# A nanobody against an Arthrobacter Hpt domain-containing protein

The surface that this nanobody covers is mostly helical, with a few loop residues, and it mixes hydrophobic side chains with polar and charged ones. It belongs to an Hpt domain-containing protein from Arthrobacter, of which the sequence below may be a single domain.

Target: MIDYAIESLPLYSPGTLKDLERELENPEACNAFVQISIGMWDQRFYRLSRAAEDRDERLLMDVILSIESSSRMLGLLQLAALAGVLKTRLKHQDLDGVVGLLPSLEQCGTRSMRELQAAYPA

Starting nanobody: EVQLVESGGGLVQPGGSLTLSCAASGSTSGIKIMAWYRQAPGKKRELVAGITTKGLYDYMDSVKGRFTISRDNAKNSVYLQMNSLRAEDTAVYYCAASLDLNLGEQYWGQGTLVTVSS

Every gain or loss in binding here, like every structure, comes from computation and not from measurement. Residues are numbered sequentially along each chain, without an antibody numbering scheme, and CDR1, CDR2 and CDR3 are the binder's variable loops. Each trial makes one or two swaps in the parent sequence, the best design so far, and is compared with it.

## Trial 1

Problem: What follows from the binder swaps Tyr59→Leu in CDR2 and Leu103→Asp in CDR3?

Solution: The variant is predicted to bind worse. One swap replaces an aromatic ring with a branched chain, and the other adds a negative charge. Neither design has a reliable placement on the target, and the effects of the swaps cannot be separated.

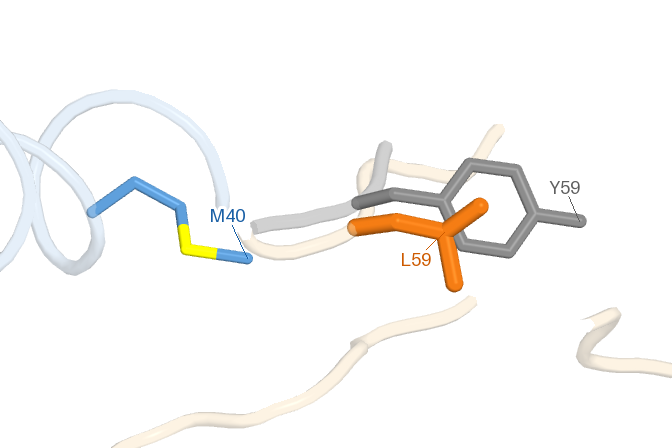
Tyr59→Leu, with the old side chain in gray, the new one in orange and the target's Met40 in blue. Throughout, dashed lines are the polar contacts of just the one model drawn; some don't hold up in repeat predictions, and the text doesn't count them.

## Trial 2

Problem: How does the binder fare with Ile33→Tyr in CDR1?

Solution: It is expected to be a weaker binder. Tyrosine is larger and more polar than isoleucine and may fit less easily, though there is no dependable model of the complex to confirm this.

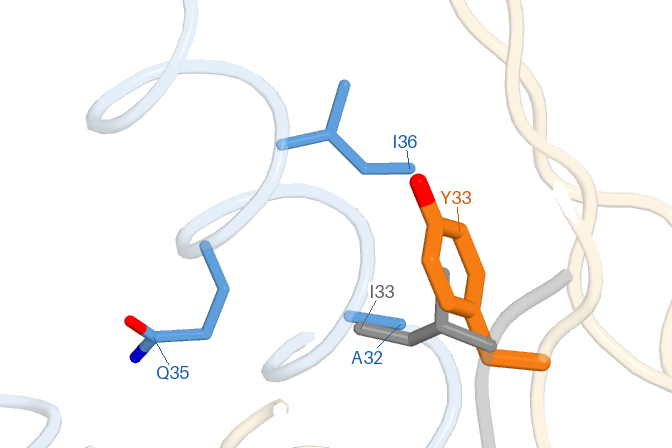
Ile33→Tyr with the target's Ala32, Gln35 and Ile36.

## Trial 3

Problem: Gly50→Ala adds a methyl group to CDR2. What is the effect?

Solution: The design is predicted to bind worse. Glycine fits tight spaces and allows unusual backbone angles, and either could matter here. The binding pose is too uncertain to tell.

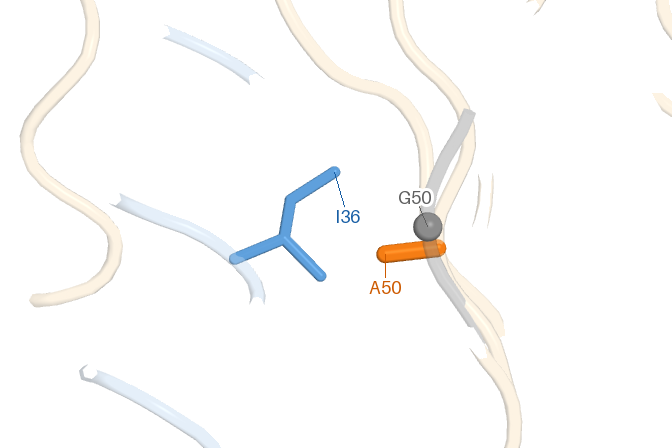
Gly50→Ala with the target's Ile36.

## Trial 4

Problem: What does Gly50→Gln, with its long polar side chain, do at the same position?

Solution: This variant is expected to be a weaker binder too. No trustworthy contacts explain why, but the losses with both alanine and glutamine suggest that, in the starting design, position 50 does best without a side chain.

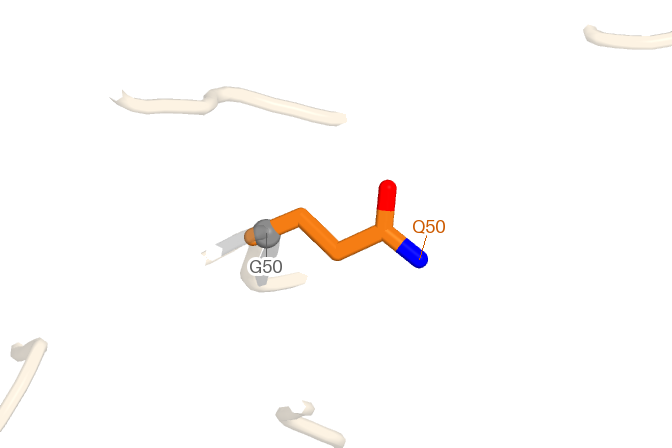
Gly50→Gln, with the old binder laid onto the new pose and no target residue close enough to draw.

## Trial 5

Problem: How does Leu103→Gln in CDR3 compare with the parent sequence?

Solution: It is predicted to bind worse. Together with trial 1, this hints that position 103 prefers a hydrophobic side chain to a polar one. Whether the leucine serves the interface or the loop's own shape is unresolved.

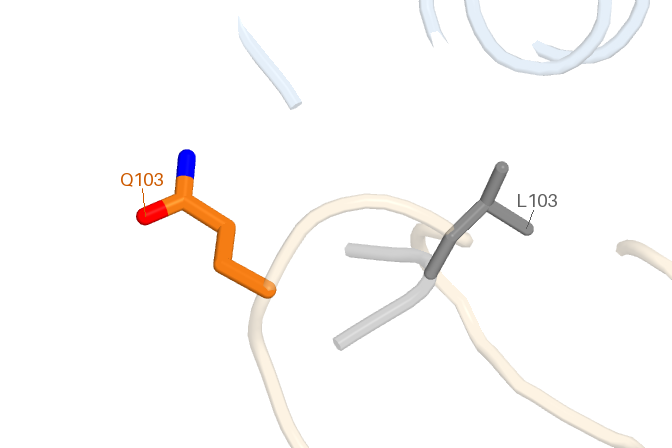
Leu103→Gln, with the old binder overlaid on the new pose and no target residue near enough to show.

## Trial 6

Problem: What happens when CDR2 takes both Thr52→Ser and Asp58→Tyr?

Solution: The result is expected to be a weaker binder, so the starting design is still the parent sequence. Serine lacks threonine's methyl group, while tyrosine puts a large neutral ring in place of a small acid. Without a settled pose or separate tests, the cause remains open.

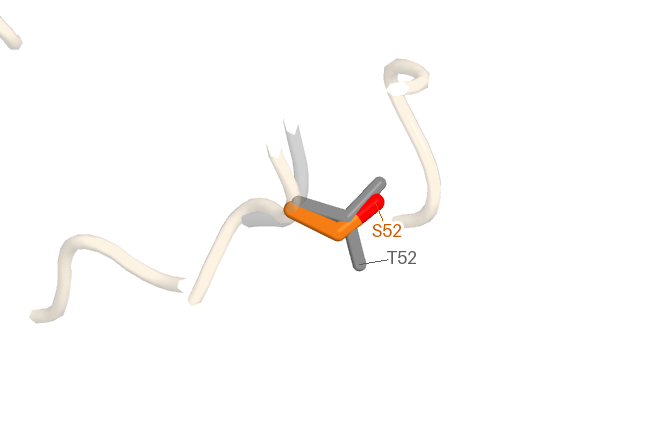
Thr52→Ser, with the old binder laid onto the new pose and no target residue in drawing range.

## Trial 7

Problem: Tyr59→Ala shortens a CDR2 side chain to a methyl group. How does the binder respond?

Solution: It is predicted to bind far better, and this variant becomes the parent sequence. The nanobody now takes a well-defined pose, in which Ala59 makes a backbone hydrogen bond to the target's Arg44. Other residues could offer the same backbone atoms, so the gain probably comes from removing bulk that hinders the binder from settling. Leucine in trial 1 may still be too large, although its companion swap clouds the comparison.

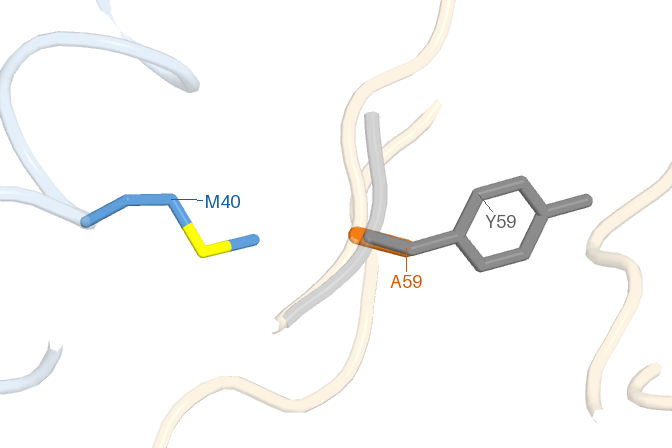
Tyr59→Ala with the target's Met40.

## Trial 8

Problem: With Ala59 in place, what does Leu101→Lys in CDR3 do?

Solution: The variant is expected to be a much weaker binder. In the parent sequence, Leu101 rests against the target's Asn31, Ala32 and Ala122, whereas the lysine variant has no reliable pose. Those neighbors offer no opposite charge, so lysine probably loses hydrophobic packing and pays for shedding its water as well.

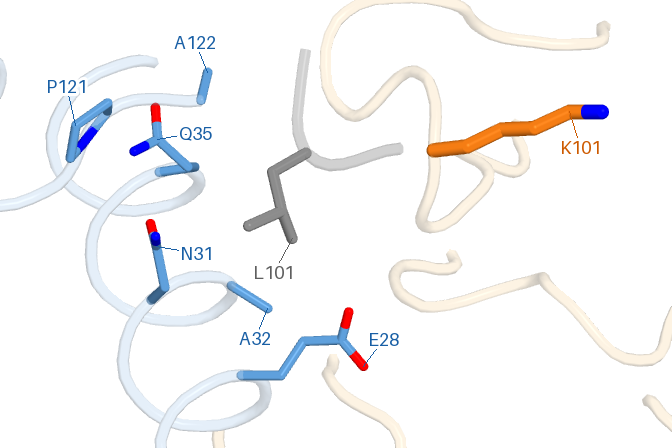
Leu101→Lys laid onto the earlier design's pose, with target residues including Asn31, Ala32 and Ala122.

## Trial 9

Problem: What comes of pairing Thr53→Ile with Asp58→Glu in CDR2?

Solution: The pair is predicted to bind about as well as the parent sequence, and is not kept. Position 53 is peripheral: threonine grazes the target's Ala29, and isoleucine grazes its Asn26. The binder's Asp58 forms a hydrogen bond to the target's Ser37 and a salt bridge with its Arg44. The longer Glu58 keeps the bridge but trades the hydrogen bond for packing against the target's Met40, plausibly an even exchange.

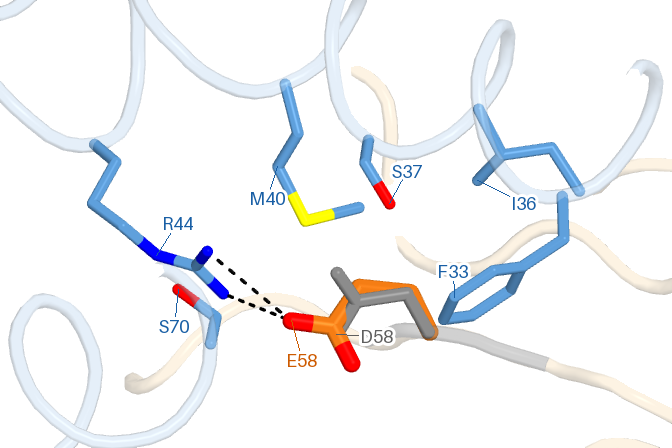
Asp58→Glu among target residues including Ser37, Met40 and Arg44.

## Trial 10

Problem: How do Ile33→Tyr in CDR1 and Asp58→Lys in CDR2 fare together?

Solution: The design is predicted to bind far worse, and its placement becomes uncertain. The binder's Ile33 sits against the target's Ala32 and Ile36, where a tyrosine may be crowded. Lys58 gives up the salt bridge with the target's Arg44. Since Tyr33 is unfavorable by itself in trial 2, the loss cannot simply be blamed on the charge reversal.

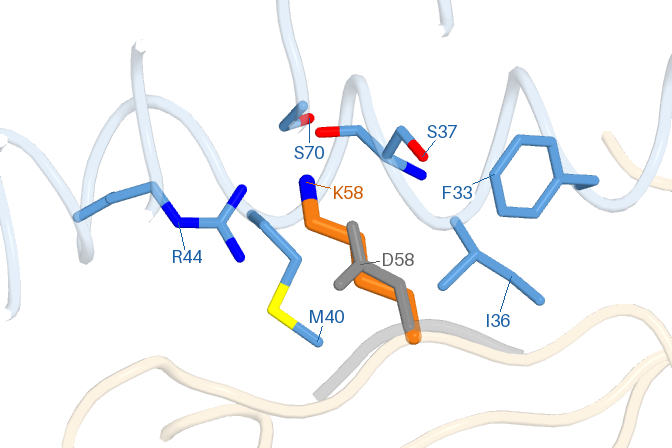
Asp58→Lys laid onto the earlier design's pose, with target residues including Ser37, Met40 and Arg44.

## Trial 11

Problem: What is the outcome of Thr52→Asn with Tyr57→Thr, both in CDR2?

Solution: This is expected to be a much weaker binder, and it has no clear pose. The binder's Thr52 packs against the target's Ala32 and Phe33, while Tyr57 only brushes that phenylalanine. A polar amide may suit this nonpolar spot poorly, but the missing tyrosine ring could also alter the loop.

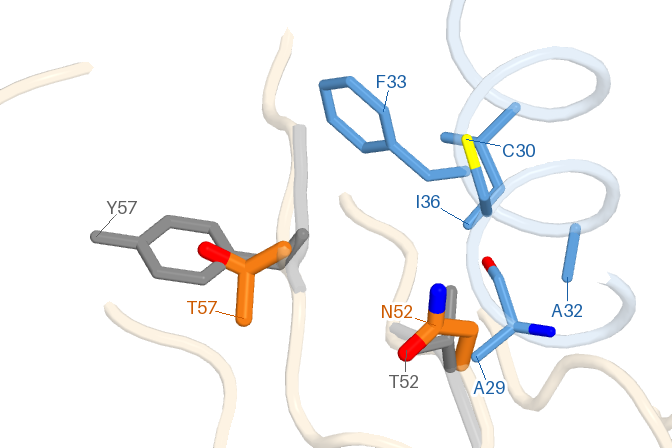
Thr52→Asn and Tyr57→Thr laid onto the earlier design's pose, with target residues including Ala32 and Phe33.

## Trial 12

Problem: Suppose CDR2 takes Thr52→Ile and Lys54→Gly. What then?

Solution: The variant is predicted to bind far worse and cannot be placed with confidence. Isoleucine may be too bulky where threonine meets the target's Ala32 and Phe33. Glycine removes the side chain that lies against the target's Asn26 and Ala29, and may loosen the loop. Either swap could be responsible.

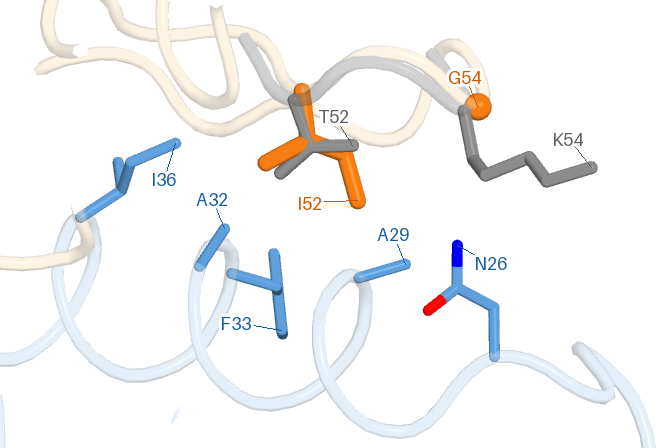
Thr52→Ile and Lys54→Gly with the target's Asn26, Ala29, Ala32, Phe33 and Ile36.

## Trial 13

Problem: What does the single CDR2 swap Lys54→Val do?

Solution: The variant is expected to be a stronger binder, and Val54 joins Ala59 in the parent sequence. Lysine contacts the target's Asn26 and Ala29, while valine keeps only Ala29, so added contacts do not explain the gain. A compact hydrophobic side chain may match the alanine's methyl group better, and it has less freedom to lose on binding than lysine.

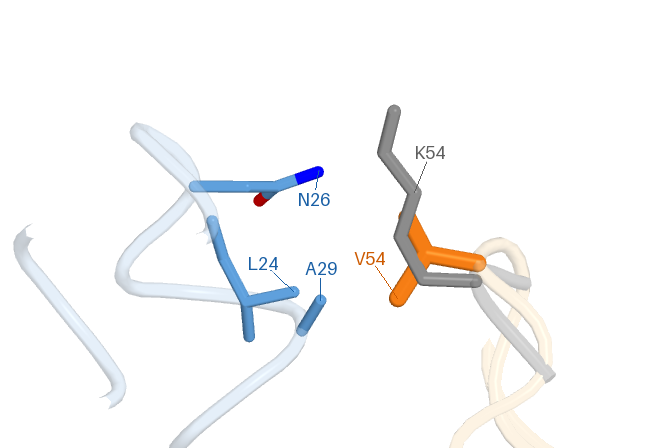
Lys54→Val with the target's Leu24, Asn26 and Ala29.

## Trial 14

Problem: How does the binder respond to Lys32→Val in CDR1 plus Leu101→Phe in CDR3?

Solution: It is predicted to bind worse. Val32 still touches the target's Glu28 but cannot form the salt bridge that Lys32 makes with it. Phe101 keeps leucine's contacts with the target's Asn31, Ala32 and Ala122, and also reaches its Glu28 and Gln35. The lost bridge may outweigh the wider packing, or the ring itself may fit awkwardly.

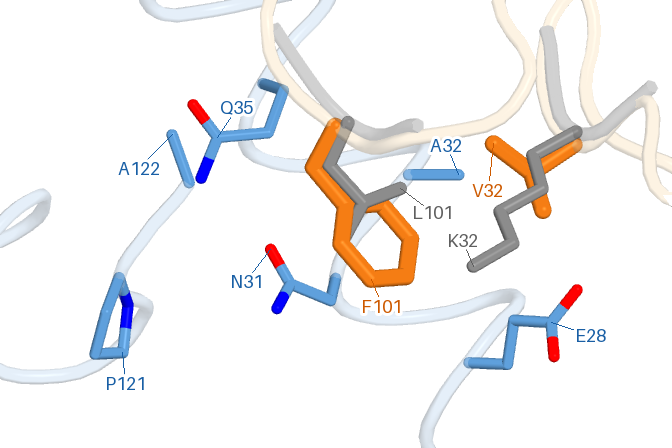
Leu101→Phe and Lys32→Val with target residues including Glu28, Asn31, Gln35 and Ala122.

## Trial 15

Problem: Ala59→Tyr returns the starting residue to a CDR2 that now carries Val54. What is the effect?

Solution: The design is expected to be a much weaker binder, so Ala59 stays. The backbone hydrogen bond to the target's Arg44 survives, and the differences appear elsewhere. The binder's Leu56 loses contact with the target's Leu24, and the binder's Lys64 moves away from the like-charged Arg44. That separation should if anything help, so the likelier cost is that tyrosine shifts the binder and disturbs its hydrophobic packing.

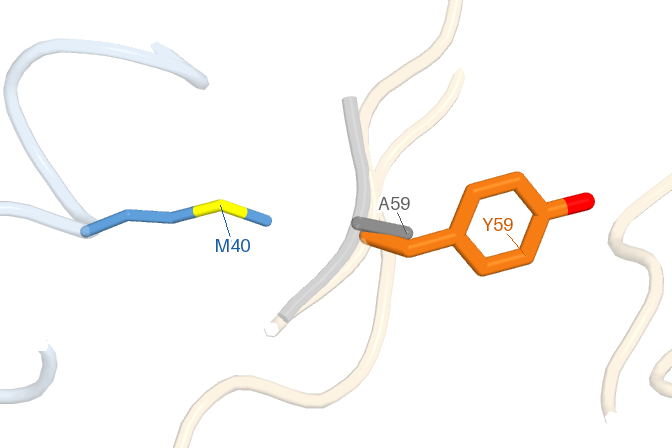
Ala59→Tyr with the target's Met40.

## Trial 16

Problem: What follows from Ile51→Thr and Leu56→Asp in CDR2?

Solution: The variant is predicted to bind far worse, with no dependable pose. The binder's Ile51 only skims the target's Ile36, but Leu56 nestles among the target's Leu20, Leu24 and Phe33. Burying a carboxylate in that oily patch is a likely penalty, though Thr51 may contribute by unsettling the binder's own packing.

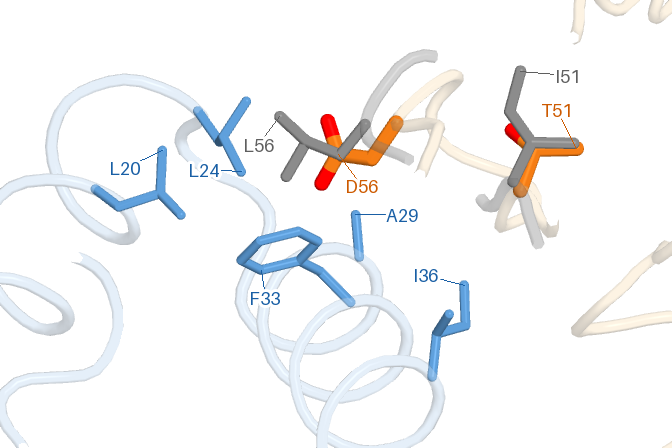
Leu56→Asp and Ile51→Thr laid onto the earlier design's pose, with target residues including Leu20, Leu24, Phe33 and Ile36.

## Trial 17

Problem: How do Asp58→Arg in CDR2 and Asp100→Thr in CDR3 fare together?

Solution: The design is predicted to bind better, and both swaps enter the parent sequence. Asp58 has a hydrogen bond, packing and a salt bridge with the target's Ser37, Met40 and Arg44, respectively. Arg58 instead lies against the target's Phe33, Ile36, Met40 and Met73, with its positive charge near that of Arg44. Elsewhere, the binder's Ala59 loses its backbone hydrogen bond to Arg44, and its Lys64 is no longer close to that charge.

Packing along arginine's long side chain may more than repay the lost polar bonds. However, the swaps are not tested apart, and although neither Asp100 nor Thr100 steadily touches the target, that change could act through loop shape or overall charge.

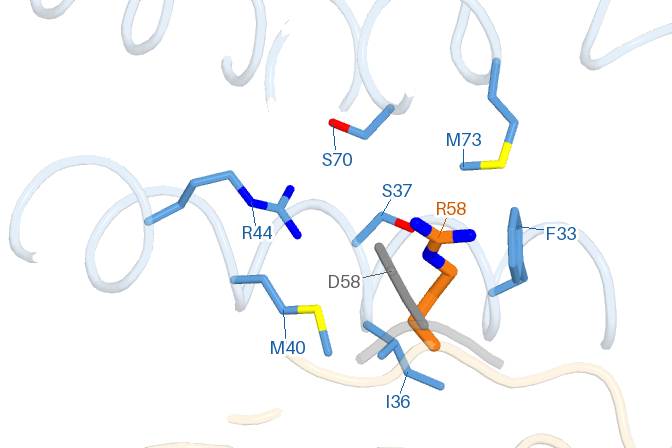
Asp58→Arg among target residues including Phe33, Ile36, Met40, Arg44 and Met73.

## Trial 18

Problem: Thr52→Phe brings an aromatic ring into CDR2. What is the result?

Solution: It is expected to be a much weaker binder, and Thr52 stays. Threonine fits against the target's Ala32 and Phe33, whereas the phenylalanine variant has no reliable placement, perhaps for lack of room. The serine, asparagine and isoleucine variants also lose ground, each alongside another swap, which is consistent with a site sensitive to both size and shape.

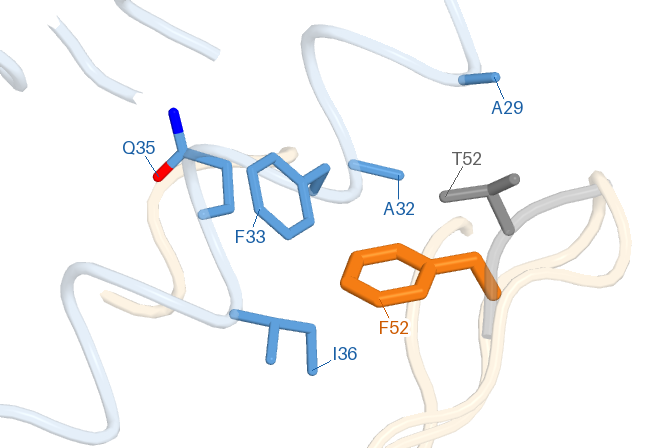
Thr52→Phe with the target's Ala29, Ala32, Phe33, Gln35 and Ile36.

## The final design and what the target favors

The best design overall is that of trial 17, carrying Lys54→Val, Asp58→Arg, Tyr59→Ala and Asp100→Thr. It is predicted to bind far better than the start, with a confidently modelled interface.

Final nanobody: EVQLVESGGGLVQPGGSLTLSCAASGSTSGIKIMAWYRQAPGKKRELVAGITTVGLYRAMDSVKGRFTISRDNAKNSVYLQMNSLRAEDTAVYYCAASLTLNLGEQYWGQGTLVTVSS

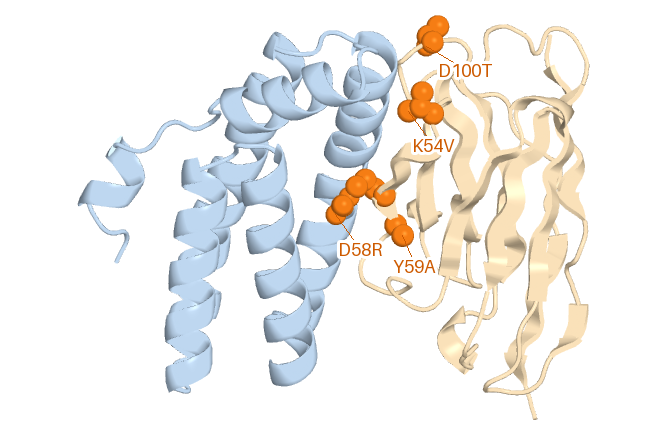
The whole final complex, with the target in pale blue, the binder in pale orange and the side chains that differ from the start as orange spheres.

The predictions favor a binder that covers the target's hydrophobic helical surface with closely fitted side chains. CDR2 does much of this, with Leu56 on the target's Leu20, Leu24 and Phe33, a compact Val54 on its Ala29, and Thr52 on its Ala32 and Phe33. The binder's Ile33 and Leu101 extend the nonpolar packing around the target's Ala32. Binder position 59 does best with a small alanine. Position 58 accepts an acid paired with the target's Arg44, but an arginine reaching the target's Met73 ranks higher when accompanied by Thr100.

Polar contacts complete the modelled interface. The binder's Lys32 pairs with the target's Glu28, and its framework Asp61 engages the target's Arg44 and Ser66. Framework Glu46, Leu47 and Met60 together cover the target's Met40 and Gln43, though no trial tests these framework positions.

The predictions argue against aromatic rings at binder positions 33, 52 and 59, and against lysine at 101. Less firmly, because the evidence comes from paired swaps or uncertain poses, they also disfavor an acid at 56, removing the charge at 32, replacing Gly50 and making position 103 polar.